Changing a minibinder against a DUF4402 protein

The target is a DUF4402 domain-containing protein from Sphingomonadales, possibly a single domain of it.

Target sequence: MSKFIKAALASSVLAASVMGATAAHADTASADASANILQQVSVTNTADLDFATIVSAPTGSTVVVSSAGAVTCNGDLVCSGTATAAGFSVSGTTGETVDVDVDASVTLTNADGDTMSASLSPSVSTILLAGGDSFTVGGTLSVGADQADGAYSGSFDVDVDYQ

Starting binder sequence: GEPRPLSPEERERVRKKYERLLEFFPKIKEGEPFKFEGEGLKVNIKKTYENSNPPRYYFFDEDGKELNSAQQSNALIAIARAQ

Predicted starting complex, target first:
Amino acid sequence: MSKFIKAALASSVLAASVMGATAAHADTASADASANILQQVSVTNTADLDFATIVSAPTGSTVVVSSAGAVTCNGDLVCSGTATAAGFSVSGTTGETVDVDVDASVTLTNADGDTMSASLSPSVSTILLAGGDSFTVGGTLSVGADQADGAYSGSFDVDVDYQ
Amino acid sequence: GEPRPLSPEERERVRKKYERLLEFFPKIKEGEPFKFEGEGLKVNIKKTYENSNPPRYYFFDEDGKELNSAQQSNALIAIARAQ
Repeated sequence: MSKFIKAALASSVLAASVMGATAAHADTASADASANILQQVSVTNTADLDFATIVSAPTGSTVVVSSAGAVTCNGDLVCSGTATAAGFSVSGTTGETVDVDVDASVTLTNADGDTMSASLSPSVSTILLAGGDSFTVGGTLSVGADQADGAYSGSFDVDVDYQ
Repeated sequence: GEPRPLSPEERERVRKKYERLLEFFPKIKEGEPFKFEGEGLKVNIKKTYENSNPPRYYFFDEDGKELNSAQQSNALIAIARAQ
């Protein structure tokens, strides 16, 4: 029957069409994908900035607590007690660098509403995180002439962010 | 408390305390504890010039424990009154 021979030729054409389709395979291209995941930055206060005890004088002056914790008592002020720099611990992804930003100043206020100002000095402006990271904040307290007595307190902020 | 300028009485109190303390602190010799006893208080005081000019003072109780800020303020008041 010639119909079977025609089906065989049609099968040969279909086989050639299939071979042509396989020869025309879609081209392959690739692209890279990437992402960086960082640990959330955390900063914790470990010690407060403390200027200790100061007897005010008829002339204004300053008390300096360095970021290393050294105390300089200027002018006619009389200084006593143990002073401390503020301390902070930092955590994040090791090998990354963070910026340290500290308030420029802090206002200290007593119960009667009298004030003093301190300029603030961080020990560093950046940290390359290595684990167990920390920094300190010292300050320069401005004590007015005849500064009113009492306990003075205030708060300042620090901010730590990846670069 | 509202922010306010010092009254004349407040300013005079601050200056008087300072003047009385200036009569006392020169009695203290660096390197030796100075005992103050008066006004119901007993404290030991140390003076140092180490990294300080003017000199810095440390106050201790009879057990050698450093006074806190409130205790130091009370000691300074008592010392000023005794002068």

Every structure and outcome here is a computed prediction, and none rests on a binding measurement.

Problem 1. The starting binder receives E23K and R56W. Its E23, in helix 1, makes no lasting contact with the target, while R56, in strand 3, rests against target V71. How does the variant rank?

Solution. It ranks far better and becomes the parent sequence, the design that each trial builds on and is compared with until another beats it. K23 stays clear of the target. W56 spreads across target V63, V71, T72, C73, C79 and S80 and hydrogen-bonds to the G81 backbone, while the binder's N51 and S52 now reach target T72. The broad indole ring probably suits this largely nonpolar patch, although the trial does not separate the two changes.

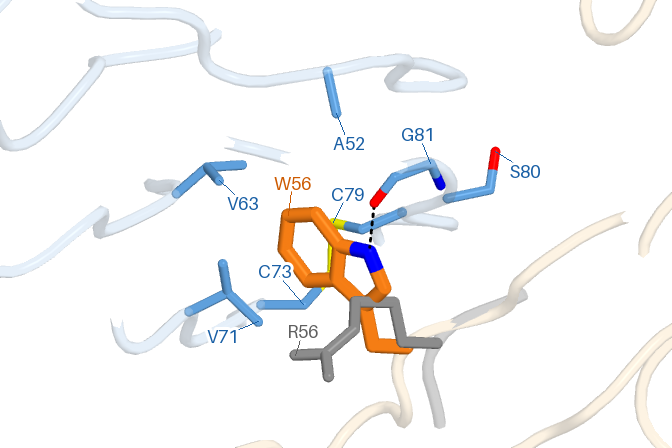
R56W near target V63, V71, C73 and C79, with the old side chain gray, the new one orange and target residues blue. Throughout, dashed lines are the polar contacts of just the one model drawn; the text follows the consensus of the predictions, so the two can differ.

Problem 2. The changes are L6Q and Y57D. Loop residue L6 touches target D146 and A148. Y57, in strand 3, lies against target V78 and S80 and shares backbone hydrogen bonds with C79 and G81. What happens?

Solution. The modelled interface deteriorates sharply, leaving no reliable placement for the binder, so both changes are dropped. Aspartate keeps the backbone groups, but its short, charged side chain may be a poor partner for target V78.

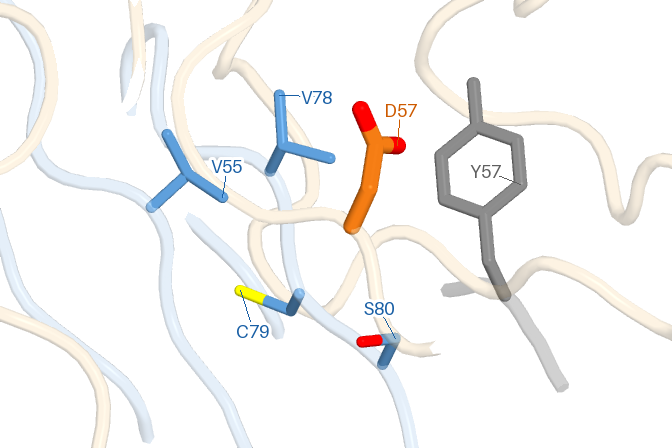
Y57D beside target V78, C79 and S80.

Problem 3. This trial combines V14L, N51L and E66A. V14, in helix 1, contacts target D146. In the binder's loops, N51 has a backbone hydrogen bond with target T72, and E66 hydrogen-bonds to target T82. How does the design fare?

Solution. It ranks far worse, with no dependable complex predicted, and the parent sequence stays. Alanine cannot make glutamate's side-chain hydrogen bonds, which is one possible cause among the three changes.

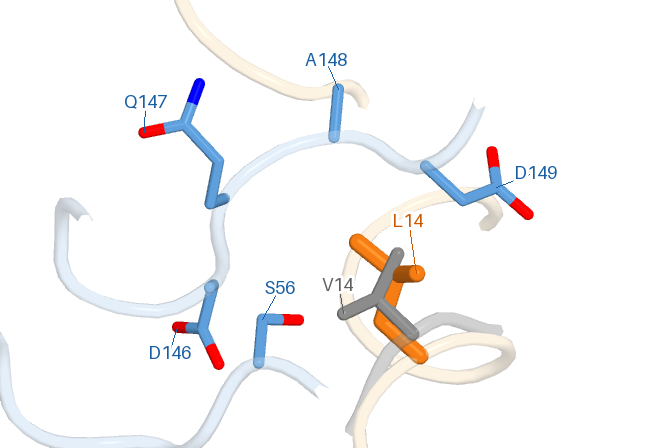
V14L near target D146, A148 and D149.

Problem 4. Consider P55F, W56N and F59G. Loop residue P55 grazes target C73 and C79, W56 covers the patch around target V71, and F59, in strand 3, meets target S80. What is the effect?

Solution. The variant ranks far worse and is discarded, its position on the target uncertain. Asparagine offers little of tryptophan's surface, and glycine may loosen the strand.

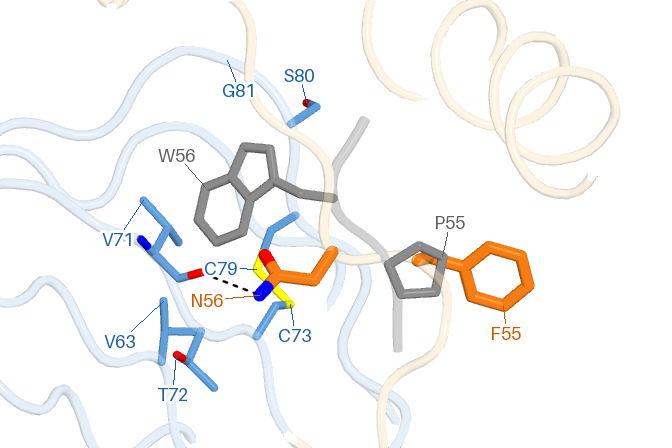
W56N and P55F near target V71, C73, C79 and S80.

Problem 5. Next come L6R, R15A, N53L and Y57F. L6 touches target D146 and A148, and R15, in helix 1, forms a salt bridge with D146. Loop residue N53 brushes target C73, and Y57 lies along target V78 to G81. Where does this variant rank?

Solution. It ranks far worse than the parent sequence, which is kept, and no clear binding arrangement emerges. Y57F removes only a hydroxyl, while R15A rules out the salt bridge, but the loss cannot be assigned to any one change.

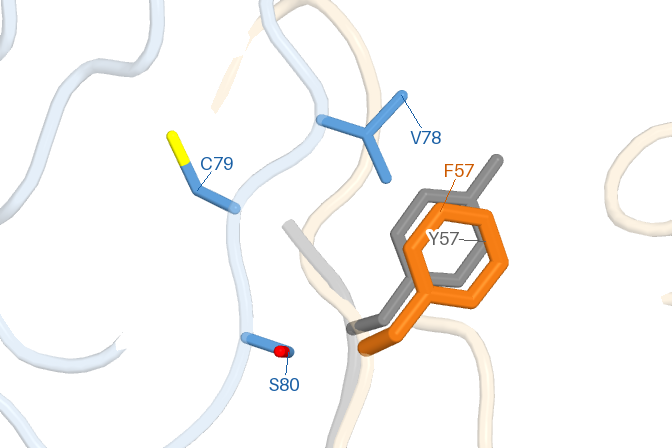
Y57F beside target V78, C79 and S80.

Problem 6. The trial makes R15L, N51V and L76A. R15 pairs with target D146, N51 bonds through the backbone to target T72, and L76, in helix 2, leans on target V55. How does the interface respond?

Solution. The modelled interface deteriorates so much that the binder cannot be placed with confidence, and the changes are set aside. Giving up both a charge pair and nonpolar cover for target V55 may be responsible.

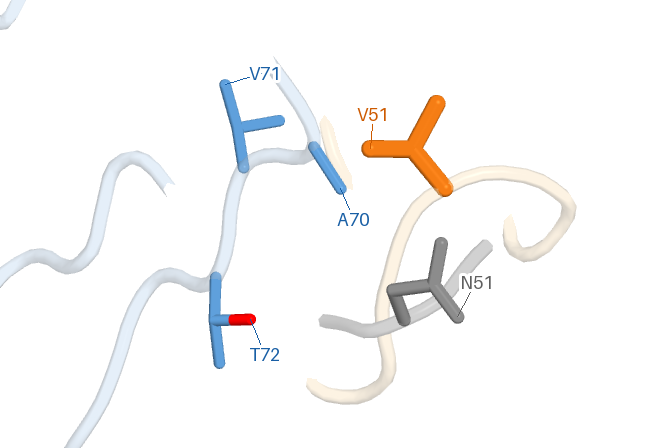
N51V near target A70, V71 and T72.

Problem 7. Take R4D, N51A, Y57W and E66Y together. Loop residue R4 forms a salt bridge with target D112, N51 and E66 hydrogen-bond to target T72 and T82 respectively, and Y57 sits against target V78 and S80. What follows?

Solution. The design ranks far worse, with no trustworthy fit, and is not carried forward. D4 might repel target D112, and the larger rings at 57 and 66 might crowd the interface.

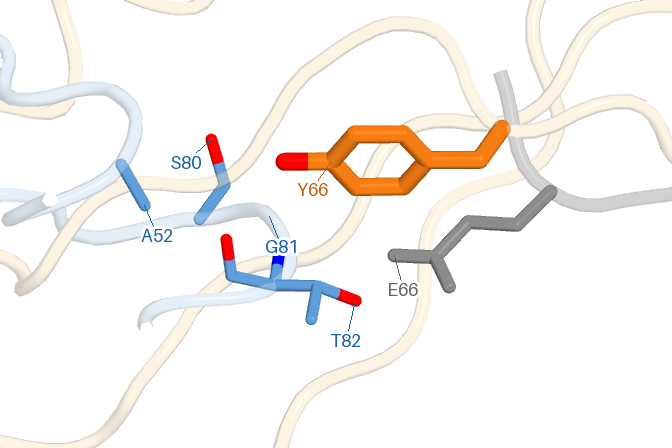
E66Y near target S80, G81 and T82.

Problem 8. Both Y57E and F59I fall in strand 3, where Y57 contacts target V78 and S80, and F59 also contacts S80. What do they do?

Solution. The modelled interface deteriorates severely, and the parent sequence stands. No firm arrangement is available to inspect, but as in trial 2, an acid may be a poor substitute for the ring next to target V78.

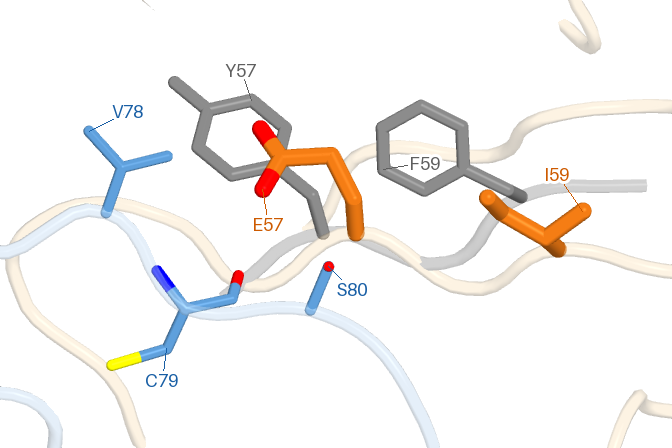
Y57E and F59I beside target V78, C79 and S80.

Problem 9. The changes are R11Q, Y18R and L21R in helix 1, plus N51H. R11 forms a salt bridge with target D146. Y18 touches target A57, P58 and D76, hydrogen-bonding to the D76 backbone. L21 meets target V55, and N51 bonds to target T72. How does the set rank?

Solution. It ranks far worse and is dropped, with the binder's location unresolved. Two arginines facing the mostly nonpolar stretch from target V55 to P58 are a plausible cause.

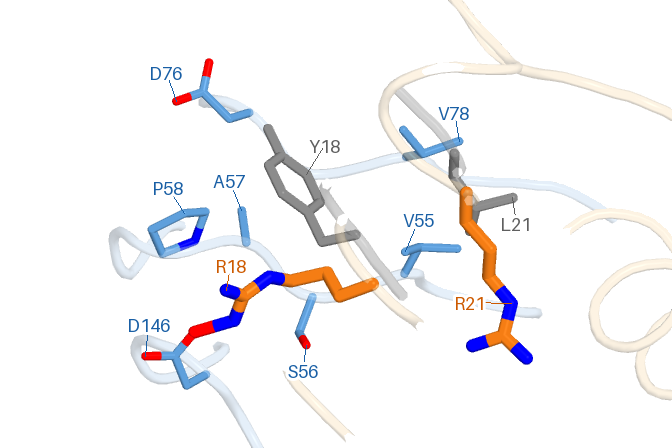
Y18R and L21R near target V55, A57, P58 and D76.

Problem 10. Now R4F, Y18H, P54K and F59L are made. R4 pairs with target D112, Y18 contacts target A57, P58 and D76, loop residue P54 lies over target C73 to G75, and F59 touches target S80. What is the result?

Solution. The modelled interface improves, and this becomes the parent sequence. H18 touches target V55 and hydrogen-bonds to S56 and D149. The binder's L22 gains target V55 and A57, and its P3 reaches target D112. K54 retains target C73, whereas F4 and L59 only skim their old partners. Binder L6 loses target A148, and R11 loses D146 along with the salt bridge. The smaller, polar histidine may let helix 1 settle more snugly, though no change is tested alone.

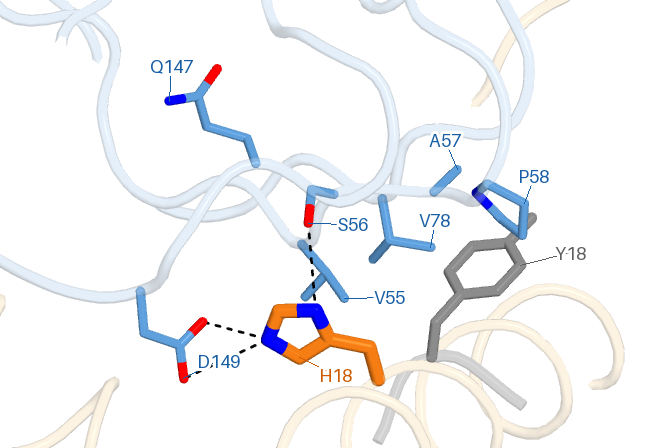
Y18H near target V55, S56 and D149.

Problem 11. This trial brings P3L, L22W and E66Y. Loop residue P3 touches target D112, L22 in helix 1 nestles against target V55, A57 and V78, and E66 hydrogen-bonds to target T82. How does it compare?

Solution. The variant ranks far worse, yields no convincing complex and is discarded. Tryptophan may be too bulky for leucine's place, and tyrosine may not reproduce glutamate's hydrogen bonds.

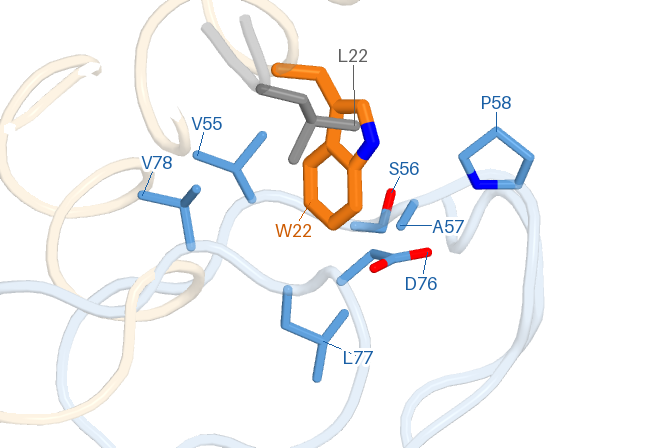
L22W near target V55, A57 and V78.

Problem 12. Helix 1 receives L21A, L22F and F25Y. L21 contacts target V55, L22 contacts target V55, A57 and V78, and F25 contacts V78. What happens to the interface?

Solution. The modelled interface deteriorates greatly, leaving the docking in doubt, and the parent sequence remains. Shrinking one side chain while enlarging two others probably spoils the fit of this nonpolar face.

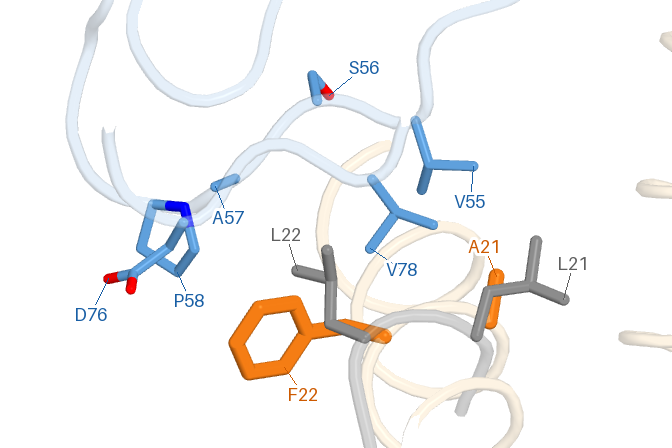
L22F and L21A near target V55, A57 and V78.

Problem 13. The changes P3F, F4W and E50P all lie in loops. P3 rests on target D112, F4 grazes it, and E50 lightly touches target V71. How does the variant fare?

Solution. It ranks better and takes over as the parent sequence. F3 keeps the contact with target D112, W4 has no persistent partner, and P50 sits more fully against target V71. Proline may suit that valine better than a charged side chain and may stiffen the loop, but the credit belongs to the set.

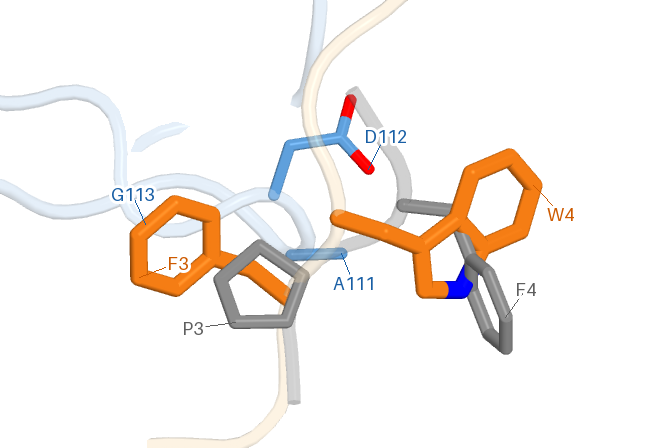
P3F and F4W near target A111, D112 and G113.

Problem 14. Consider F3R, W56R and Q72L. F3 touches target D112, and W56 covers the patch around target V71, now including A83. Q72, in helix 2, hydrogen-bonds to target T53 and S80. What is the outcome?

Solution. The design ranks far worse, with no reliable binding mode, and is dropped. Arginine probably covers less of the patch, as in the starting binder, and leucine cannot supply glutamine's side-chain hydrogen bonds.

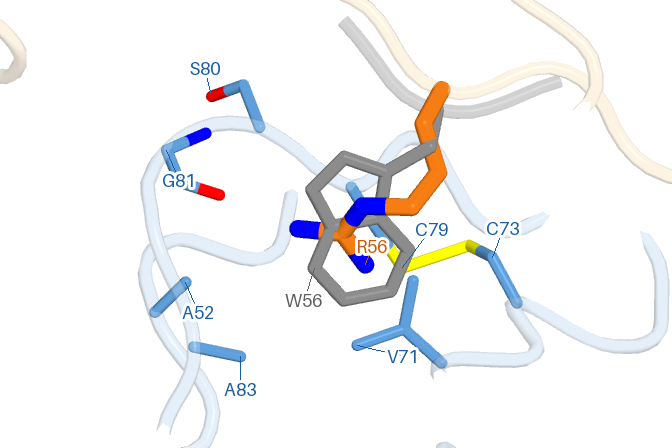
W56R near target V71, C73, C79 and A83.

Problem 15. Helix 1 takes V14K and L22I. V14 only brushes target D149, while L22 contacts target V55, A57 and V78. How does the pair rank?

Solution. It ranks worse, so the parent sequence is retained. K14 gains a salt bridge with target D149, and binder N51 gains a hydrogen bond to the target V71 backbone. I22 keeps target A57 and V78 but loses V55. Leucine's shape may matter more than an added charge pair, although either change could be responsible.

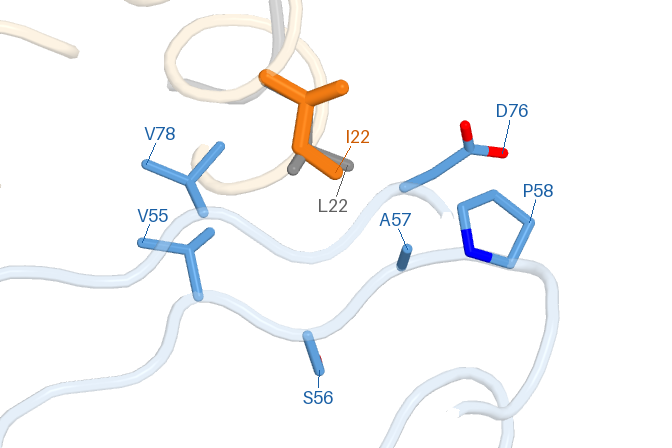
L22I near target V55, A57 and V78.

Problem 16. Here H18V accompanies W56R. H18 touches target V55 and hydrogen-bonds to S56 and D149, and W56 spans the patch around target V71. What results?

Solution. The modelled interface deteriorates steeply, no secure placement is found, and neither change is kept. Valine cannot make histidine's side-chain hydrogen bonds, and losing the indole probably adds to the damage.

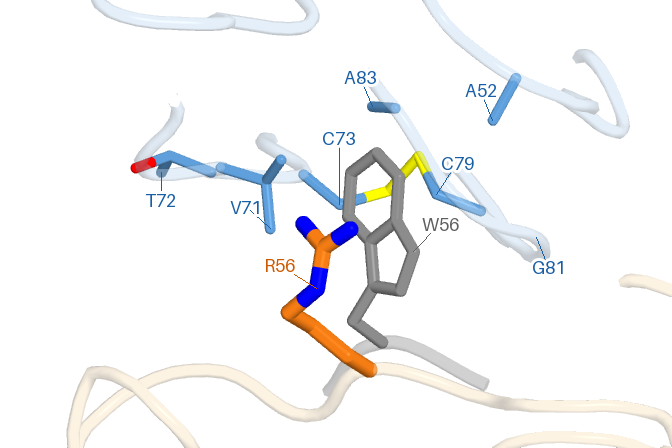
W56R near target V71, T72, C73 and C79.

Problem 17. The changes are P55A and Y57R. P55 skims target C73, and Y57 lies against target V78 and S80 while its backbone pairs with C79 and G81. How does the design respond?

Solution. It ranks far worse, with an uncertain complex, and the parent sequence stays. Arginine may not reproduce tyrosine's fit against target V78, and alanine may relax the loop leading into the strand.

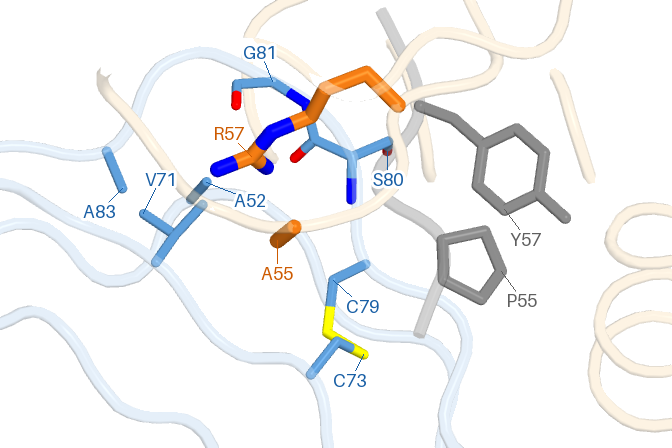
Y57R and P55A near target C73, C79, S80 and G81.

The best design overall comes from trial 13. It carries P3F, R4W, Y18H, E23K, E50P, P54K, R56W and F59L, ranks far better than the start, and has a confidently predicted interface.

Final binder sequence: GEFWPLSPEERERVRKKHERLLKFFPKIKEGEPFKFEGEGLKVNIKKTYPNSNKPWYYLFDEDGKELNSAQQSNALIAIARAQ

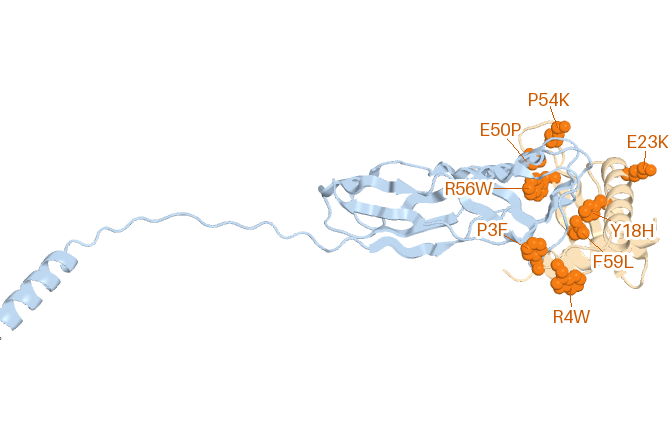
The final complex, with the target pale blue, the binder pale orange and the side chains that differ from the start as orange spheres.

The predictions favor a binder strand that pairs with the backbone of target C79 and G81, with tryptophan at binder position 56 covering the patch around target V63, V71 and C73, and tyrosine at 57 against target V78. On helix 1, they favor the nonpolar L21, L22 and F25 over target V55, A57 and V78, with a compact hydrogen-bonding ring, H18, reaching target S56 and D149. The binder's polar E66 and Q72 supply hydrogen bonds to target T82, T53 and S80. Around the edges, binder F3 meets target D112, K17 pairs with D149, P50 rests on V71, and K54 touches C73 and bonds to the G75 backbone.

The predictions argue against replacing W56 or Y57, reshaping L22, putting charges on the nonpolar helix face, or removing the hydrogen-bonding side chains at 18, 66 and 72. An extra salt bridge does not by itself ensure a better rank. Because every trial combines changes, these preferences are inferences from groups of substitutions.